# Mutating a minibinder against a Hoeflea DUF2293 domain-containing protein

Target sequence: MTERLFKAKAVEKHMLKHFPNCPPVHRDEIVRRVVKRTWRDATIGRAVGITVTNYIRHRLTDYEMLMKRHGLTREEARAAEAGTVKVILQSWQKPLDQAELRITILPIKIGNDVDGNDDA

Starting binder, 64 residues: MTKKEFVRLSVEFVERNRKKYPRLAYILSFSDEIPRDAIINLILFFAERNPDLYRELTEYLQAN

Folding the sequences together gives this model.
């Protein structure tokens, strides 16, 4: 069982290598969050990956609002926002072409809506 | 089917079966206050964990 404290330059290099499209404002905050704590039995890659995913979920999705405003459990809120977390994460790793239809566990194809917001 | 259609039909089905699926019926009661993708993910989350919901919702969606 090993506790590690990662150095900012090493974390920044890891971020630039693996998340090259992460905006600098988010990258800098993620670096600060990784280096502020020790990590038990974790590689730099695992520490960064956990921090990136948590940062996206808590700061860049409605995860907190779903729990606080609508009373969702943590598990429900994570499920609700998992797709958004994945899209943002992938966009930071490389640009994605979003032309593909969503594949679901249900045997139903769900496509994007046509232009026109009914609730605007 | 579109995301809008999927949500509309799923809300309709769950509301008709709210005694059977009370937690999901509660969540879908505020479906218009939450982004559509989040609602879709919640529906799939419950269907993945409940074989009756999976089957019945699938049949309803395929019939409409």
């Amino acid at each position: 069982m090993t506790e590690r404290l990662f150095k900012a330059k090493a974390v920044e290099k890891h971020m630039l290598k693996h998340f090259p499209n992460c905006p600098p404002v988010h990258r800098d905050e993620i670096v600060r969050r990784v280096v502020k704590r020790t990590w038990r039995d974790a590689t730099i890659g695992r520490a960064v990956g956990i921090t990136v995913t948590n940062y996206i979920r808590h700061r860049l999705t409605d995860y907190e609002m779903l729990m606080k405003r609508h009373g969702l459990t943590r598990e429900e809120a994570r499920a609700a926002e998992a797709g958004t977390v994945k899209v943002i994460l992938q966009s930071w790793q490389k640009p994605l072409d979003q032309a593909e239809l969503r594949i679901t566990i249900l045997p139903i194809k769900i496509g994007n809506d046509v232009d026109g917001n009914d609730d605007a | 089917m579109t995301k809008k259609e999927f949500v509309r039909l799923s809300v309709e089905f769950v509301e008709r079966n709210r005694k059977k699926y009370p937690r999901l019926a509660y969540i879908l009661s505020f479906s218009d206050e939450i982004p559509r993708d989040a609602i879709i993910n919640l529906i799939l989350f419950f269907a993945e964990r409940n074989p009756d919901l999976y089957r019945e919702l699938t049949e309803y969606l395929q019939a409409n």

The binder's second and third helices initially meet a mostly helical target patch running from Leu66 to Ala80, which mixes nonpolar and acidic side chains. Helix 3 and both ends of the binder also touch the target's C-terminal stretch, Arg102 to Asp113.

All structures and binding effects here are computed, and only experiments could confirm them. Each step mutates the incumbent, the best design so far.

## Packing along helices 2 and 3

What happens with F45W, given that binder Phe45 rests against target Glu75, Glu76 and Ala79?

Prediction: The variant ranks better and becomes the incumbent. Trp45 touches the same residues, so its larger ring probably covers the alanine and the glutamates' carbon stems more fully.

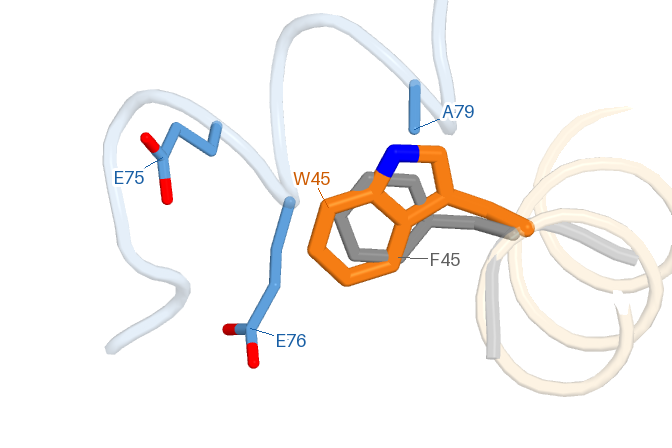
F45W is shown with the old side chain gray, the new one orange, and target Glu75, Glu76 and Ala79 blue. Dashes in these pictures mark polar contacts in a single prediction; the text goes by what most predictions agree on, which may be fewer bonds.

Binder Ile40 only grazes target Arg102 and Ile110. How does I40F fare?

Prediction: Predicted binding is improved, and the mutation is kept. Phe40 packs against target Thr104 and Ile110, plausibly through its longer reach. Binder Ile27 also gains contact with target Leu72, while contacts at the binder's N-terminus rearrange.

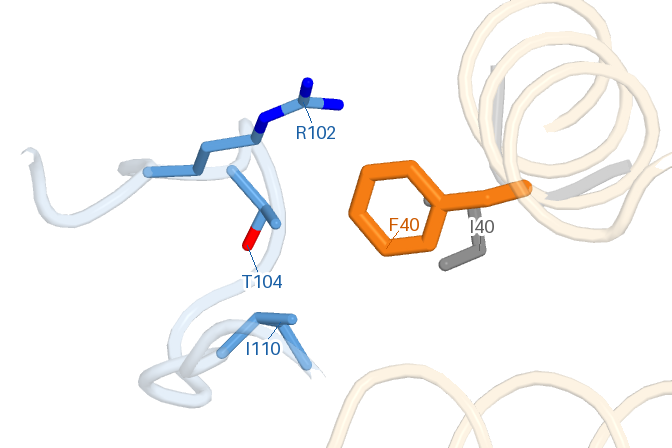
I40F appears beside target Arg102, Thr104 and Ile110.

In helix 2, binder Phe30 lies against target His70 and Leu72. What does F30H do?

Prediction: It ranks worse, so Phe30 stays. His30 merely brushes target His70, suggesting that a smaller, more polar ring fills this spot poorly.

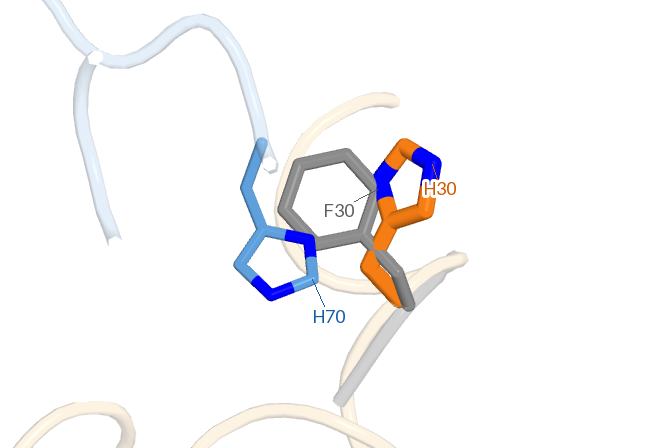
F30H is shown near target His70, with the old binder laid onto the new pose.

What follows from L44P, where binder Leu44 contacts target Thr104 and Leu106?

Prediction: The variant underperforms in silico and is dropped. Pro44 only skims target Thr104 and Ile105, and binder Lys3 and Lys4 lose hydrogen bonds to the target. Proline lacks a backbone amide hydrogen and probably distorts helix 3.

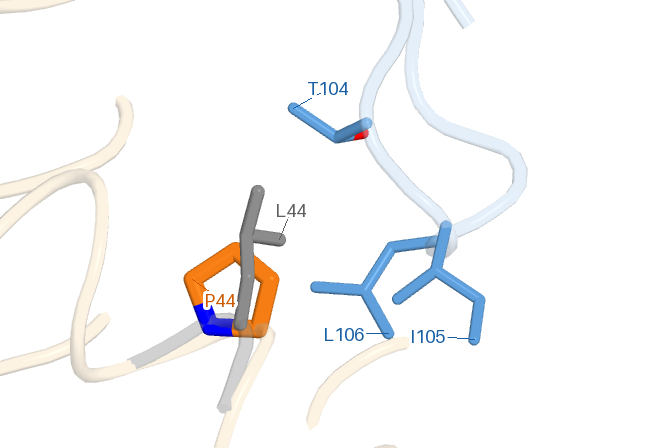
L44P appears with target Thr104, Ile105 and Leu106.

Binder Phe40 touches target Thr104 and Ile110, and binder Trp45 covers target Glu75, Glu76 and Ala79. Binder Glu48 and Leu61 meet target Ile105 and Ile108, respectively. How do F40E, W45R, E48M and L61M fare together?

Prediction: The combination ranks far worse and is discarded. No reliable bound arrangement emerges. Swapping aromatic rings for charges may be responsible, but this step cannot separate the mutations.

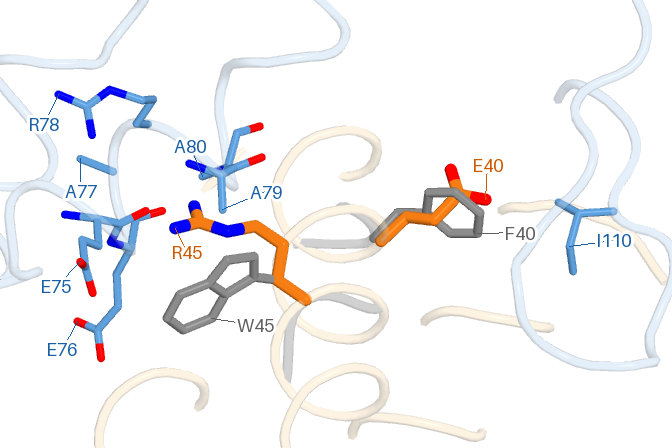
W45R and F40E are laid onto the earlier pose, near target Glu75 through Ala80 and Ile110.

What about W45R alone, replacing the binder ring that covers target Glu75, Glu76 and Ala79?

Prediction: Predicted binding is sharply reduced, and Trp45 remains. The binder again cannot be placed with confidence, so this mutation suffices for a large loss. Despite its acidic residues, the patch seems to favor a broad aromatic face over a positive charge.

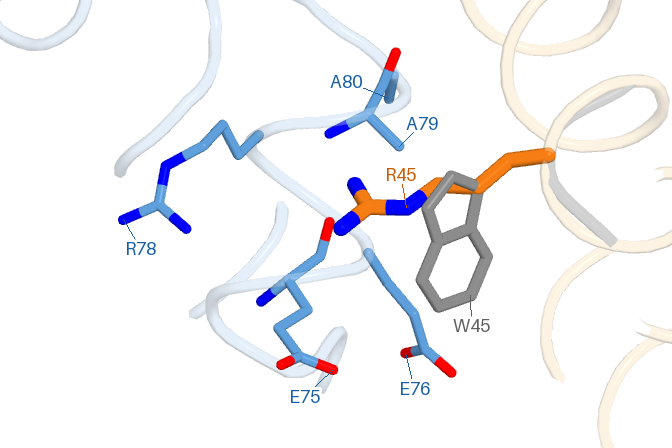
W45R is laid onto the earlier pose beside target Glu75, Glu76, Arg78, Ala79 and Ala80.

## Around target Glu76

Binder Arg23, in helix 2, forms a salt bridge with target Glu76 and a hydrogen bond to the backbone of target Gly71. What is the effect of R23Y?

Prediction: The predicted effect is strongly negative, so Arg23 stays. No dependable complex is found. Tyrosine cannot supply the salt bridge, which may help position the binder.

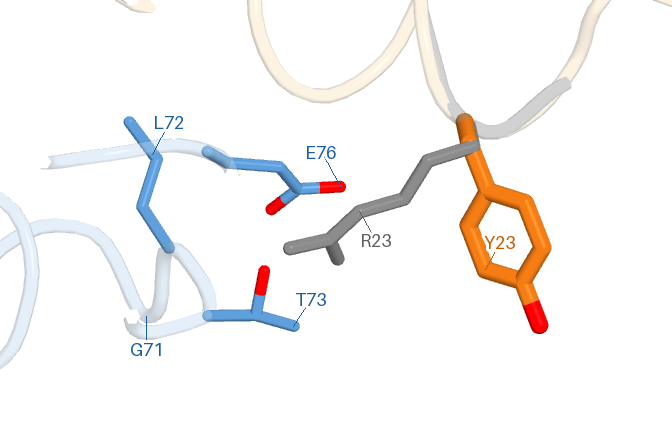
R23Y is laid onto the earlier pose near target Gly71, Leu72, Thr73 and Glu76.

Binder Leu42, in helix 3, nestles against target Leu72, Glu76 and Ala80. How does L42Y compare?

Prediction: It ranks about the same and is not adopted. Tyr42 packs against and hydrogen-bonds to Glu76 but leaves the other partners, while binder Phe30 and Phe46 also lose packing. The polar gain may simply offset these losses.

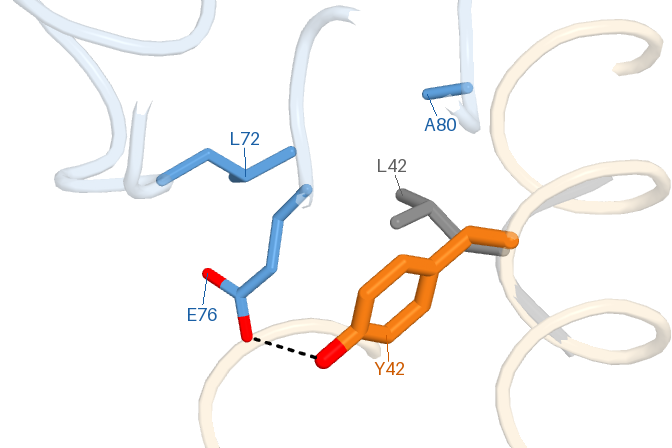
L42Y appears with target Leu72, Glu76 and Ala80.

Binder Phe46 also leans on target Glu76. What does F46Y bring?

Prediction: Predicted binding is essentially unchanged, and the incumbent stands. Tyr46 keeps the packing and adds a hydrogen bond to Glu76, while binder Phe30 loses target Leu72. The new bond may do little more than replace one with water.

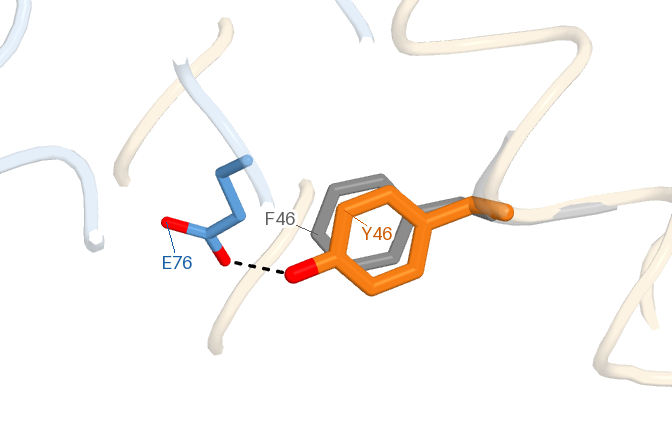
F46Y is shown beside target Glu76.

## The connecting loop and helix 3

Binder Pro35, in the loop before helix 3, scarcely reaches target Asp62. What results from P35K?

Prediction: The variant ranks far better and takes over as incumbent. Lys35 forms a salt bridge with Asp62, although binder Lys3 loses its backbone bond to target Gly111 and binder Phe30 loses target Leu72. A long, positive side chain probably suits this acidic edge, and removing proline may also relax the loop.

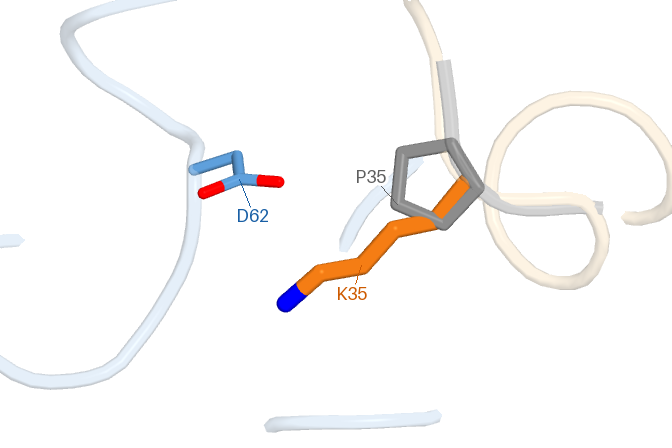
P35K is shown beside target Asp62.

How does A47E fare, where binder Ala47 makes only glancing contact with target Leu106?

Prediction: It underperforms by a wide margin in silico and is discarded. With no trustworthy pose, contacts cannot explain the loss. A larger, charged side chain may crowd this spot or disturb the binder's fold.

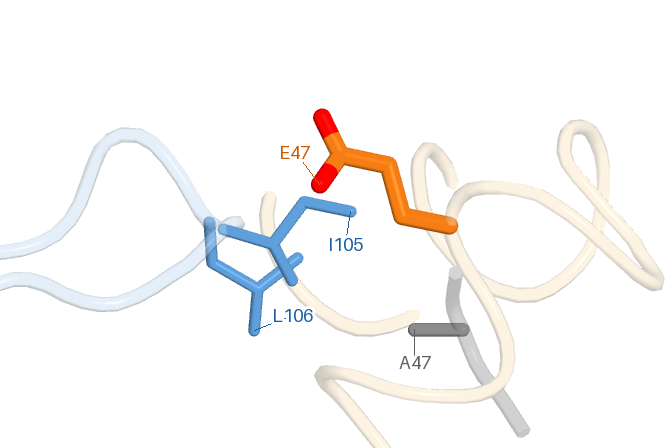
A47E is laid onto the earlier pose near target Ile105 and Leu106.

Binder Asp37 lightly touches target Ala80. What does D37E change?

Prediction: The ranking is about level, so Asp37 stays. The longer Glu37 forms a salt bridge with target Arg102, while binder Met1 loses target Ile108. The cost of ordering flexible side chains may cancel the attraction.

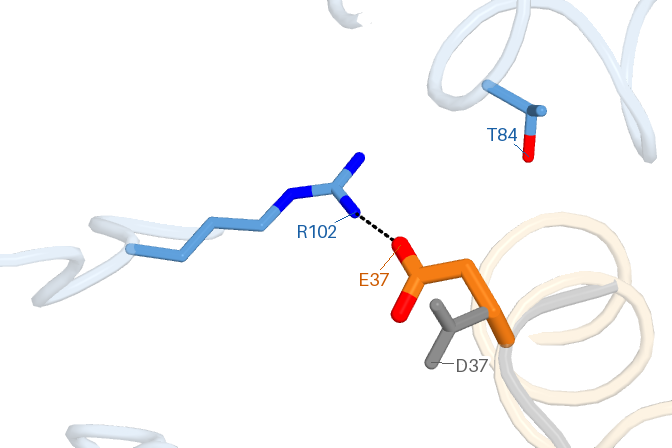
D37E appears with target Thr84 and Arg102.

## Helix 2 and the target's C-terminal stretch

Binder Phe30 now packs against target His70 alone. How does F30H fare in this setting?

Prediction: Predicted binding is reduced, and Phe30 is retained. His30 makes a backbone hydrogen bond with His70, but binder Tyr26 and Glu33 lose their contacts with that residue. Phenylalanine seems to support this cluster better.

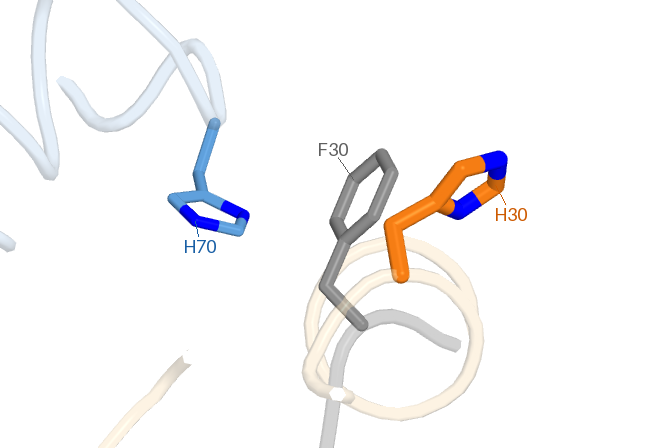
F30H is shown beside target His70.

Binder Tyr54, in helix 4, packs against target Ile105, Leu106 and Pro107 and hydrogen-bonds to the Ile105 backbone. What follows from Y54F?

Prediction: The predicted effect is roughly neutral, and the mutation is not kept. Phe54 holds on to Ile105 and Leu106 but loses the hydrogen bond and Pro107, suggesting that the hydroxyl contributes little.

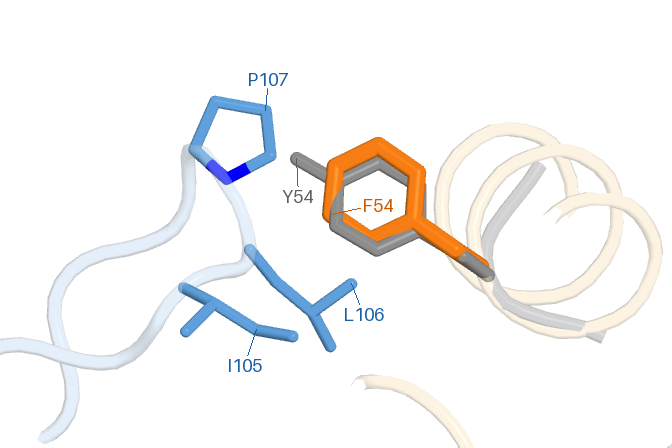
Y54F appears with target Ile105, Leu106 and Pro107.

What does R23W do, with binder Arg23 still linked to target Gly71 and Glu76?

Prediction: It ranks far worse, leaving the incumbent in place. As with tyrosine, no convincing bound pose appears. Aromatic bulk apparently cannot replace arginine's charge and hydrogen-bonding geometry.

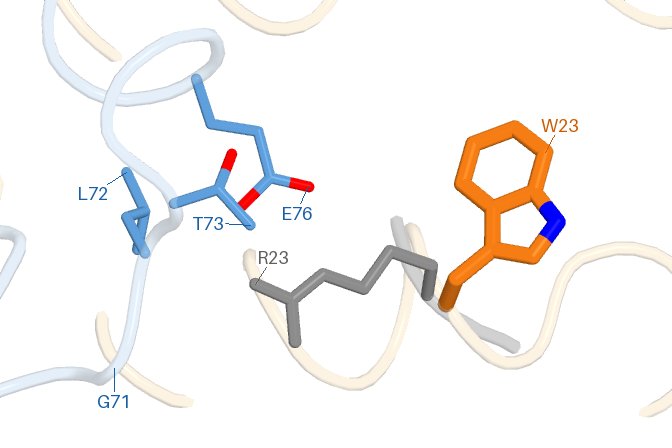
R23W is laid onto the earlier pose near target Gly71, Leu72, Thr73 and Glu76.

Binder Met1 contacts target Ile108 through Ile110, and binder Leu44 meets target Thr104 and Leu106. Binder Phe46 touches target Glu76, and binder Tyr54 lies along target Ile105 through Pro107. What happens when M1Q, L44Q, F46H and Y54Q are combined?

Prediction: The variant outperforms the incumbent in silico, and all four mutations are kept. The pose shifts, none of the new glutamines holds a steady target contact, and binder Lys3 and Lys4 release target Asp113. His46 packs against and hydrogen-bonds to target Glu76, while binder Lys35 gains a salt bridge with target Glu81. Letting go of the C-terminal stretch may allow a better fit on the helical patch, but no single mutation can be credited.

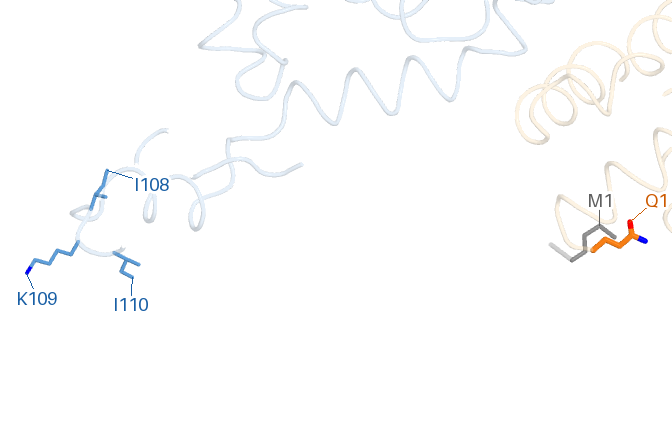
M1Q is shown with target Ile108, Lys109 and Ile110.

## The whole interface

The best design overall carries M1Q, P35K, I40F, L44Q, F45W, F46H and Y54Q. It ranks far better than the start, and its interface is predicted with confidence.

Final sequence: QTKKEFVRLSVEFVERNRKKYPRLAYILSFSDEIKRDAIFNLIQWHAERNPDLQRELTEYLQAN

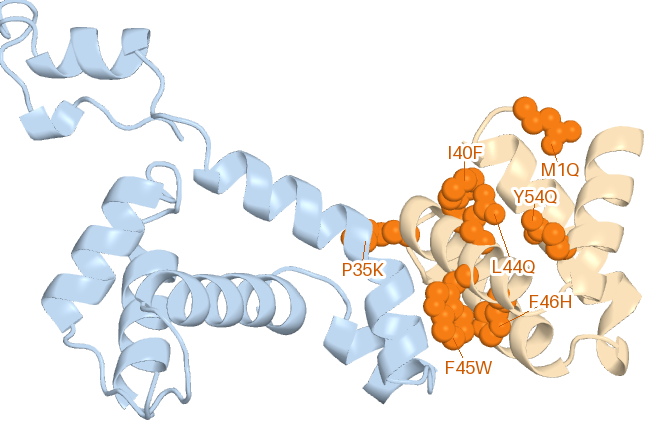
The final complex shows the target in pale blue and the binder in pale orange, with mutated side chains as orange spheres.

The predictions favor a binder centered on the target's helical patch. They prefer positive side chains at binder positions 23 and 35: arginine for target Gly71 and Glu76, and lysine for target Asp62 or, in the final pose, Glu81. They also favor tryptophan at 45 over target Glu75, Glu76 and Ala79, and phenylalanine at 30 against target His70.

Nonpolar binder Ile27, Ile34, Ala38 and Leu42 complete the packing, while Tyr26, Asn41 and His46 supply hydrogen bonds. Contacts with the target's C-terminal stretch appear dispensable in the final pose, and added polar bonds at binder positions 37, 42 or 46 bring no clear predicted gain alone. The predictions disfavor tyrosine or tryptophan at 23, histidine at 30, proline at 44, arginine at 45 and glutamate at 47.